Substitutions in an antibody Fv modelled against an antitoxin domain

The target was an antitoxin Xre/MbcA/ParS-like toxin-binding domain-containing protein from Pseudomonadota.

Target sequence: MEKNLAERRGVMALKGVNIPESVFHDQREYIKVVRHGIQGSVIKEAMIAMGVNRDVFLRLLDVDSSNLSKYYRRRLHRKDSEEVLDTLRVYREAVNVFGNVEVARDWLGTPINALSGSKPIDMFDTSEGRSLVRSILRKIEHGEFS

Starting Fv, with heavy (H:) and light (L:) chains each numbered sequentially: VH: QVQLVQSGAEVKKPGSSVKVSCKASGGSIYDQFISWVRQAPGQGLEWMGWILLEYRAANYAQKFQGRVIITADESSNTAYMELNSLKSEDTAVYYCAKDLSFNDGGTQYFERGAFDIWGQGTMVTVSS VL: DIVLTQTPLSLPVSLGDQASISCRSSQSLLDDKGDNLLHWYLQKPGQSPKLLIYKASNRFSGVPDRFSGSGSGTDFTLKISRVEAEDLGVYFCSQGLRGYPITFGAGTKLELK

Structure prediction before any mutation:
């Protein structure tokens, strides 16, 4: 029941992103895809799906602005693939909790005191930052809707 | 004991907007879920959305998405509901309501949709 | 959206009668913790709703023990063992199942014969 809603919201959240849905609910598939490496074109698709600019991914991948476009045309190494996929998982979870892409995006761009005035989206550049956003989303979850 | 007191009745024209306030006393709304629920004359109850000020999170029933804005202000301990592009079918009593919550060992729990405290209601009449 | 169907819509009683109100959900309200997220309210004329029962069977603070709730999954019942004048009004069920918008039943009017 709740699982079917989460799957539908996950598909809505990542519309246009060329990553199989199984990656987000099957740990073995996730590990397999991370080890193989995802196509760099997924970075542009993720920016569109999340409604964010390049700066989020420049920080996430720790790369110069001039080098990001080189990533679009190649298969990403394991480390970068995991950073991108984990970012997509947190975004997917935000859309699931709010039940609406526009509401989730608005929240991700809102400075909140629980993050010392930082926006949730600005916490995505580290694994620990993503974990903190997940914990906040769990506290909000009682209010999520279709 | 927490109490919710709402702003007074309003008469509005179609196409206009209304903003209803809900001031809390006897406790803070900062870490509480505050919902807005309306009731058309002689009709049942309709949930509109909620706010959780602590994380600046708000969410809306799909029917109202794009027309309703729910906000809150910590310093005044007041929640607000603004409904835009009013139509005659928006004529209703509008309630704010708080989810039942309790604390166990420093962890706060909420009973979703179990509203233990309600405001007195605000009648909004939309007519030409 | 989860639809809650209350029966009856009107329940005429004499004071001292037992009353029973049904709420049926279009899908199970049982969550992953084993809780039924179904709640009951009484609304008296000109007043806000008042919480009576939460999570199917838990009486809210200050609610008399003549009120009891039961049921699980999709079928729920509110019972009043001996109706008093102060119990007259409209009873609503509501559901708070996570992942769905909160919805209410249409109400059952408890009124004197």
């Amino acid at each position: 029941m709740e699982k079917n809603l989460a799957e539908r919201r996950g598909v809505m959240a990542l519309k246009g992103v060329n990553i199989p849905e199984s990656v987000f609910h099957d740990q073995r598939e996730y590990i397999k895809v991370v080890r193989h490496g995802i196509q760099g074109s997924v970075i542009k698709e993720a920016m569109i799906a999340m409604g964010v600019n390049r700066d989020v991914f420049l920080r996430l991948l720790d790369v110069d602005s001039s080098n990001l476009s080189k990533y679009y045309r190649r298969r990403l190494h394991r480390k970068d693939s995991e950073e991108v996929l984990d970012t997509l998982r947190v975004y997917r979870e935000a859309v699931n909790v709010f039940g609406n892409v526009e509401v989730a995006r608005d929240w991700l761009g809102t400075p909140i005191n629980a993050l010392s005035g930082s926006k949730p989206i600005d916490m995505f550049d580290t694994s620990e930052g993503r974990s903190l956003v997940r914990s906040i989303l769990r506290k909000i979850e009682h209010g999520e809707f279709s | 004991q927490v109490q919710l007191v709402q702003s007074g009745a309003e008469v509005k024209k179609p196409g206009s907007s209304v903003k209803v306030s809900c001031k809390a006393s006897g406790g803070s709304i900062y870490d509480q879920f505050i919902s807005w629920v309306r009731q058309a004359p002689g009709q049942g109850l309709e949930w509109m959305g909620w706010i959780l000020l602590e994380y600046r999170a708000a969410n809306y029933a799909q029917k109202f998405q794009g027309r309703v804005i729910i906000t809150a202000d910590e310093s005044s301990n007041t929640a607000y509901m603004e409904l835009n592009s009013l139509k005659s079918e928006d004529t209703a009593v509008y309630y704010c309501a708080k989810d039942l919550s309790f604390n166990d060992g420093g962890t706060q729990y909420f009973e979703r949709g179990a509203f233990d405290i309600w405001g007195q209601g605000t009648m909004v009449t939309v007519s030409s | 959206d989860i639809v809650l169907t209350q029966t009856p819509l009107s329940l005429p009683v004499s004071l001292g009668d037992q009353a029973s109100i049904s709420c049926r959900s279009s899908q199970s309200l049982l969550d992953d913790k084993g809780d039924n997220l179904l709640h009951w309210y009484l609304q008296k004329p000109g007043q806000s709703p008042k919480l009576l029962i939460y999570k199917a069977s838990n009486r809210f603070s200050g609610v008399p023990d003549r009120f009891s709730g039961s049921g699980s999954g999709t079928d729920f019942t509110l019972k009043i063992s001996r109706v008093e004048a102060e119990d007259l009004g409209v009873y609503f069920c509501s559901q708070g199942l996570r992942g769905y918008p909160i919805t209410f039943g249409a109400g059952t009017k408890l009124e004197l014969k």

All complexes were computed, so structures and binding outcomes alike are predictions rather than measurements.

L:R98H, in CDR-L3, left predicted affinity about unchanged. The arginine had rested against target H142, whereas the histidine only grazed target E141. Nearby, L:Y100 picked up contacts with target R9 and G99, which may have offset the loss. The starting design remained the parent.

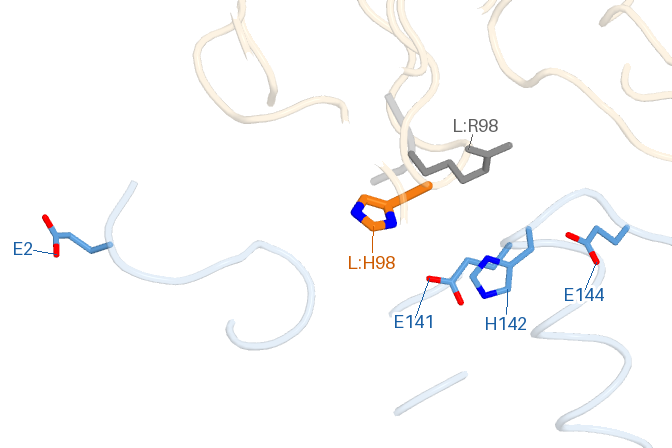
L:R98H near target E141, H142 and E144, with the old side chain gray, the new one orange and target residues blue. Each close-up shows one of several predicted models, with close polar atoms joined by dashes; a bond that most other predictions lack is treated as absent in the text.

With H:F110D, in CDR-H3, the Fv was far less likely to bind, by the model. The phenylalanine had made no consistent target contact, yet the variant could not be docked with confidence. The contacts do not explain this, though replacing a ring with a small charged group may have unsettled the loop. It was discarded.

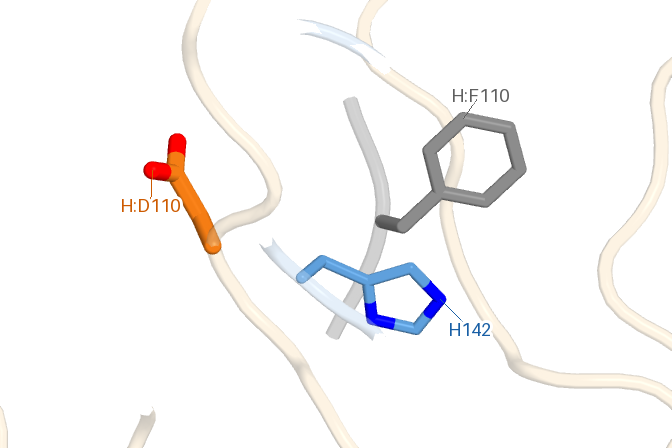
H:F110D near target H142, with the variant laid onto the parent's pose.

H:A58T+H:Q108M+L:G99N scored above the parent and replaced it. In CDR-H2, H:T58 brushed target F98 and V103 just as the alanine had. In CDR-H3, where the glutamine had lacked a regular partner, H:M108 made a main-chain hydrogen bond with the backbone of target F145. In CDR-L3, L:N99 kept the glycine's backbone bond to target R9 and added packing and a hydrogen bond to target E141, a natural partner for an amide. Either new bond could have helped, but no substitution was tested alone.

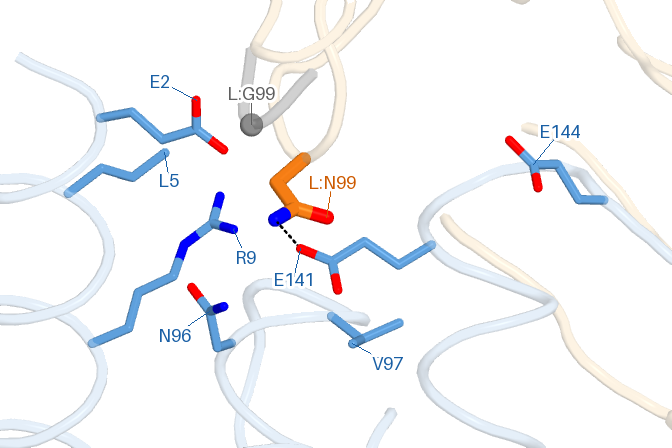
L:G99N among target L5, R9, N96, V97 and E141.

Predicted affinity fell sharply with H:Y55D, in CDR-H2. The tyrosine had lain against target A114, I136, I140 and F145, its backbone hydrogen-bonded to target W107. The variant adopted a different pose, with the aspartate hydrogen-bonded to target S135 and salt-bridged to target R138. A carboxylate is a poor match for a nonpolar patch, and the new polar contacts apparently could not compensate. The tyrosine stayed.

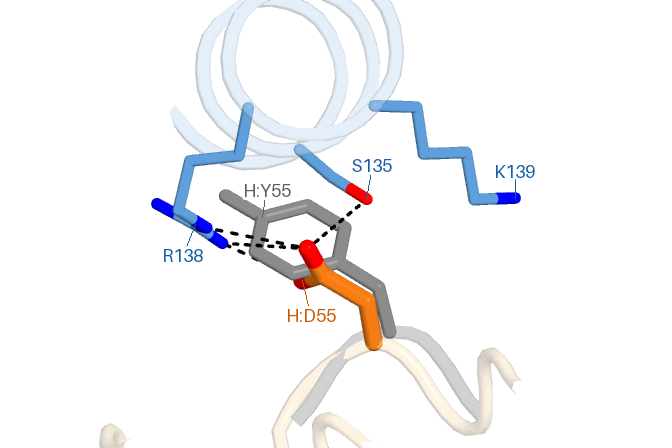
H:Y55D with target S135, R138 and K139, the parent laid onto the variant's pose.

H:F110V+L:R98W+L:N99F was predicted to bind more weakly and was dropped. In this parent H:F110 touched target G143 and F145 and bonded to G143 backbone to backbone, all of which valine preserved. L:W98 lay against target E141, H142 and G143 but lacked the arginine's hydrogen bond to H142. L:F99 met target N96 and E141, giving up the bonds to target R9 and E141. Trading hydrogen bonds for aromatic bulk on a polar surface was a plausible cause, although the substitutions were not separated.

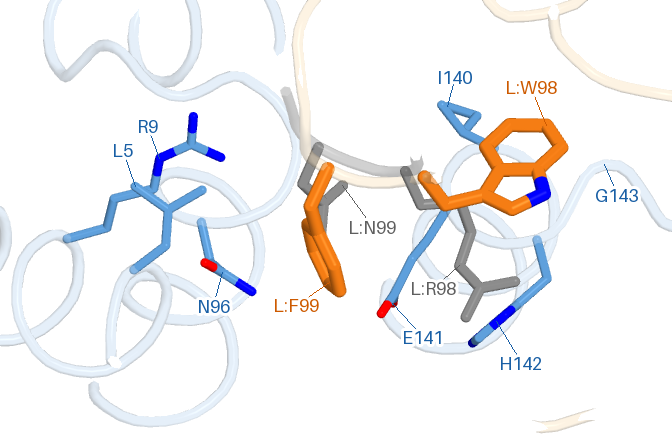
L:N99F and L:R98W beside target R9, N96, E141, H142 and G143.

H:N59V, in CDR-H2, raised predicted affinity and became the parent. The asparagine had hydrogen-bonded to the backbone of target F98, while the valine made nonpolar contact with that residue. Beside a phenylalanine, a small hydrophobic group was evidently worth more than the bond, perhaps because an amide must shed water to make it.

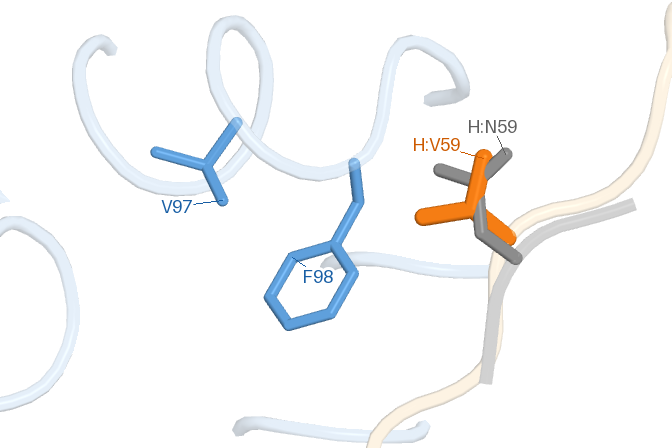
H:N59V next to target V97 and F98.

H:F33Y+H:A57E+L:L97Y scored far below the parent, and the pose changed. H:F33, in CDR-H1, had touched target F145, but the tyrosine lay against target R138 and H142. H:A57 had sat against target F98, whereas the glutamate met target K139. In CDR-L3, L:Y97 lost the leucine's faint contact with target M1 and E2. Adding polarity at aromatic contacts may have dislodged the Fv, though no single substitution could be blamed. None was kept.

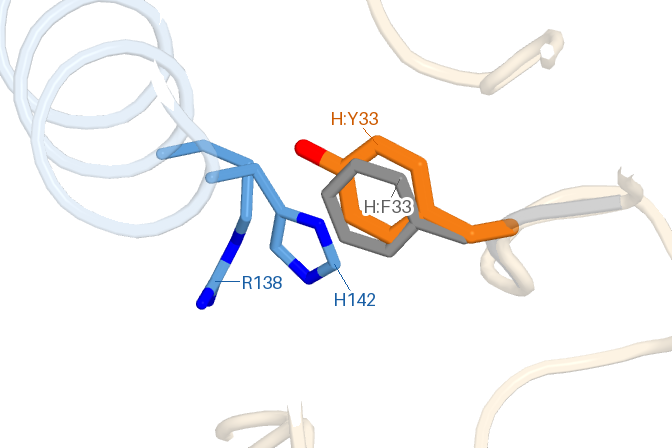
H:F33Y with target R138 and H142, the parent laid onto the variant's pose.

By the model, H:T107N+L:S28I+L:R98N was less likely to bind. In CDR-H3, H:T107 had leaned on target E144, but the asparagine only skimmed target F145 and S146. In CDR-L1, L:I28 lost the serine's contact with target M1. The shorter L:N98 still touched target E141 and hydrogen-bonded to target H142, but no longer packed against the histidine. Small losses may have added up, and the parent was retained.

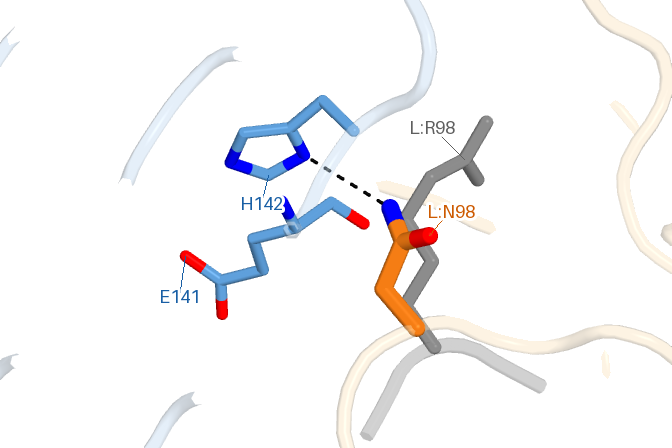
L:R98N beside target E141 and H142.

H:R112K, in CDR-H3, made no appreciable difference to predicted affinity. The arginine had only just reached target I140, and the lysine had no lasting contact. With the charge conserved and little packing at stake, the exchange seemed immaterial and was not carried forward.

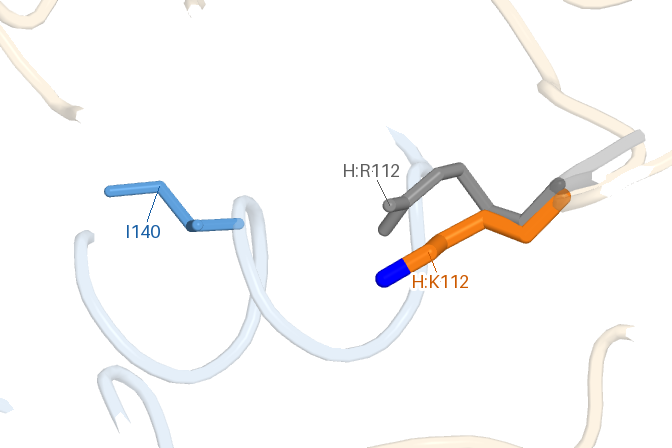
H:R112K near target I140.

L:L30M, in CDR-L1, scored level with the parent. Neither leucine nor methionine engaged the target consistently, so swapping these similarly sized nonpolar residues presumably left the interface alone. The leucine was kept.

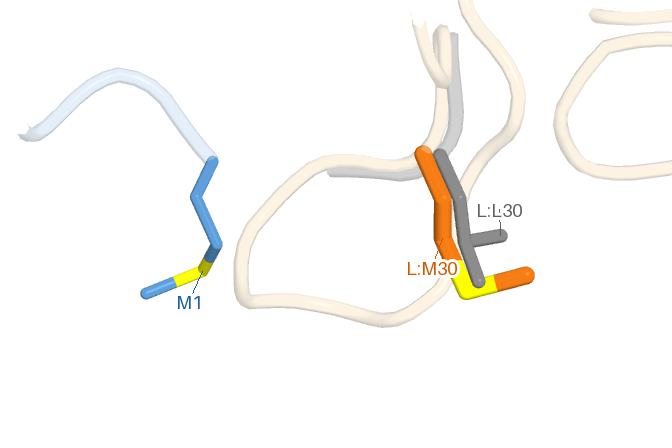
L:L30M near target M1.

H:L52N+H:Y55F+H:Y109F was predicted to bind much more weakly. The contacts gave little clue why. In CDR-H2, H:N52 still touched target F145, and H:F55 kept the tyrosine's contacts while adding target K139. In CDR-H3, H:F109 still met target E144. A polar amide against the F145 ring may have been costly, as may the loss of either tyrosine hydroxyl, but these possibilities were not tested separately. The variant was set aside.

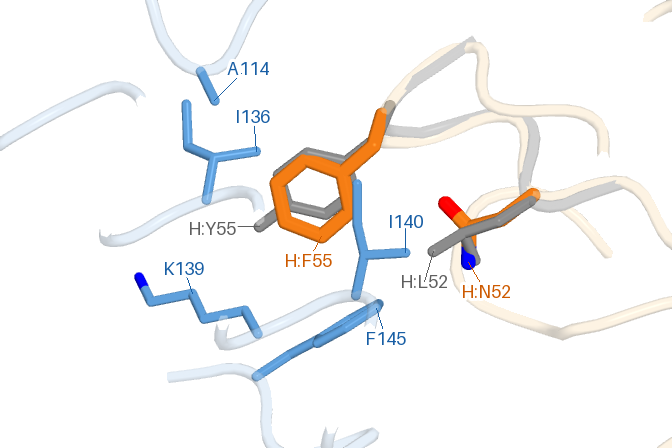
H:Y55F and H:L52N with target A114, I136, K139, I140 and F145.

For H:F33W+H:R56G+L:L97P, predicted affinity dropped steeply. The larger H:W33 met target I140 and G143 instead of F145. In CDR-H2, H:R56 had lain along target T110 and I112 and hydrogen-bonded to the backbone of target P111, whereas glycine scarcely reached that loop. L:P97 made no sustained contact. Elsewhere, L:N99 gained a bond to target R9, but H:Y30, H:Q65 and L:R98 lost contacts with target N113, N100 and H142, respectively. Removing the long arginine probably contributed, though its share was unknown. The parent stood.

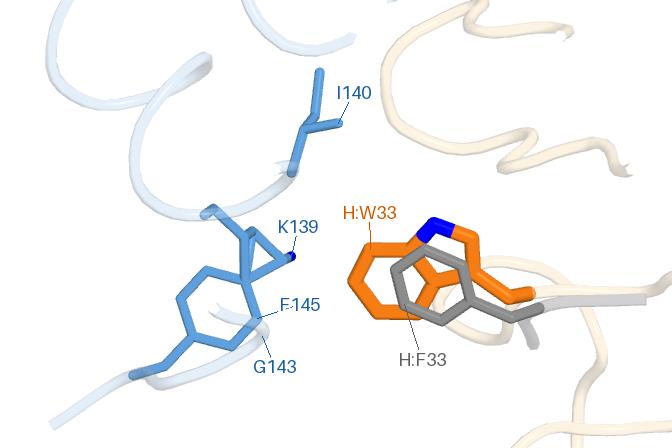
H:F33W among target K139, I140, G143 and F145.

The H:E54I variant, altered in CDR-H2, was predicted to bind more tightly and became the parent. The glutamate had had no steady partner, and the isoleucine only lightly touched target F145. However, H:F33 now also reached target G143, and H:Y55 reached target K139. Removing a charge near the target's acidic C-terminal tail may have let the neighboring rings settle more closely.

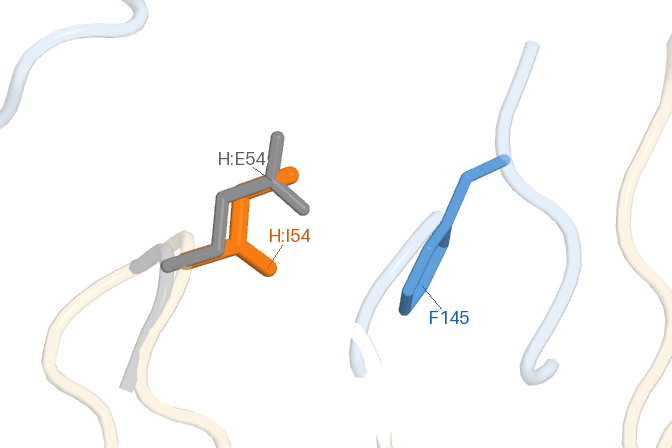
H:E54I near target F145.

L:R98I lowered predicted affinity. The arginine had packed against target E141 and H142, hydrogen-bonding to the backbone of the first and to the histidine, while isoleucine held neither. Contacts shifted elsewhere too: H:R112, L:N99 and L:Y100 gained some, but H:Y30 lost its bond to target N113, H:F33 left target G143, and L:K33 lost its salt bridge to target E144. This helix end seemed to prefer a polar partner, consistent with the earlier tolerance of histidine. The arginine was kept.

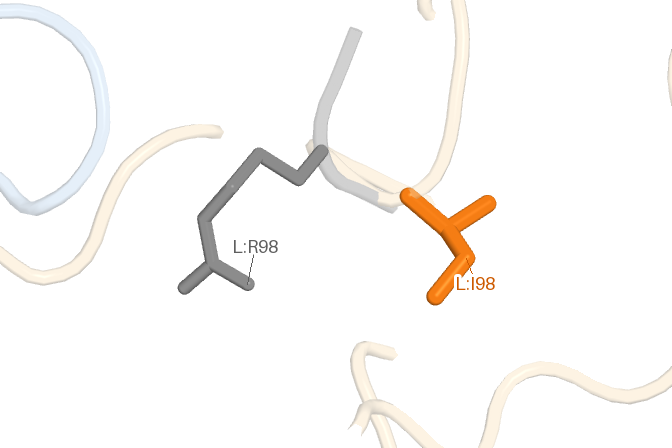
L:R98I, with the parent laid onto the variant's pose and no target residue close enough to draw.

H:G106Y, in CDR-H3, scored about the same as the parent and was not adopted. Tyrosine, like glycine, only brushed target F145 and S146, although H:T107 gained contact with S146. The ring probably remained largely in solvent, adding little.

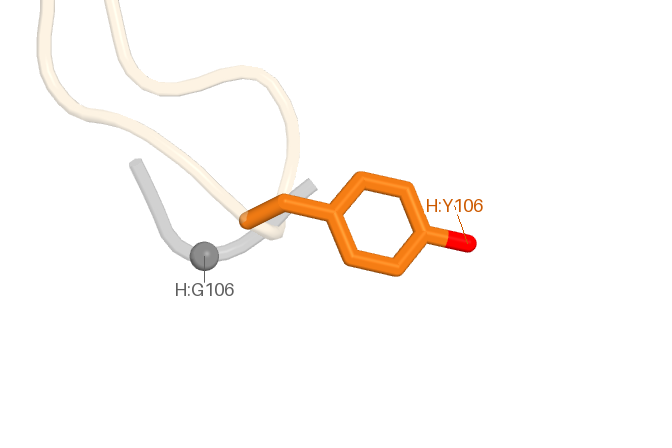
H:G106Y, with no target residue close enough to draw.

The best design combined H:E54I, H:A58T, H:N59V, H:Q108M and L:G99N. It scored far above the starting Fv, and its interface was modelled with confidence.

Final sequence: VH: QVQLVQSGAEVKKPGSSVKVSCKASGGSIYDQFISWVRQAPGQGLEWMGWILLIYRATVYAQKFQGRVIITADESSNTAYMELNSLKSEDTAVYYCAKDLSFNDGGTMYFERGAFDIWGQGTMVTVSS VL: DIVLTQTPLSLPVSLGDQASISCRSSQSLLDDKGDNLLHWYLQKPGQSPKLLIYKASNRFSGVPDRFSGSGSGTDFTLKISRVEAEDLGVYFCSQGLRNYPITFGAGTKLELK

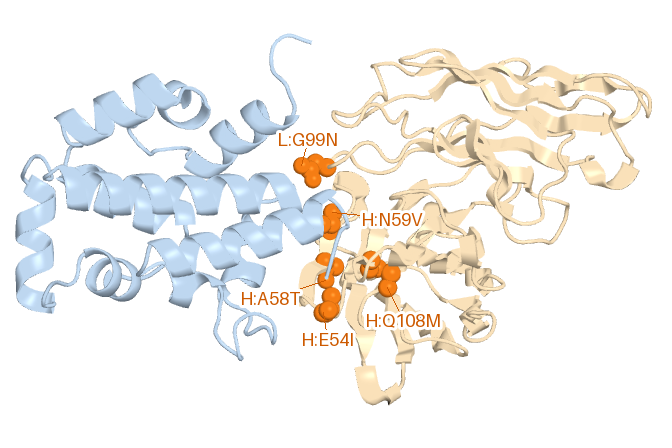
The final complex, with the target pale blue, the Fv pale orange and substituted side chains as orange spheres.

For this target, the predictions favored a largely hydrophobic heavy-chain surface. H:Y55 covered target A114, I136, I140 and F145, supported by H:W50 at I140 and by H:F33 and H:L52 at F145. Small nonpolar H:A57 and H:V59 suited target F98, and isoleucine was preferred to glutamate at H:54. The long side chain of H:R56 followed the target's T110 to I112 loop, while CDR-H3 held the target's tail through the backbones of H:M108 and H:F110.

The light chain's side of the interface favored polar groups: L:R98 and L:N99 hydrogen-bonding around target E141 and H142, and L:K33 pairing with target E144. The clearest things to avoid, by the model, were aspartate at H:55 or H:110 and isoleucine at L:98. Changes at H:33, H:52, H:56 and H:57 also appeared risky, though they were tried only in combinations. The substitutions at the peripheral L:30, H:106 and H:112 offered no predicted gain.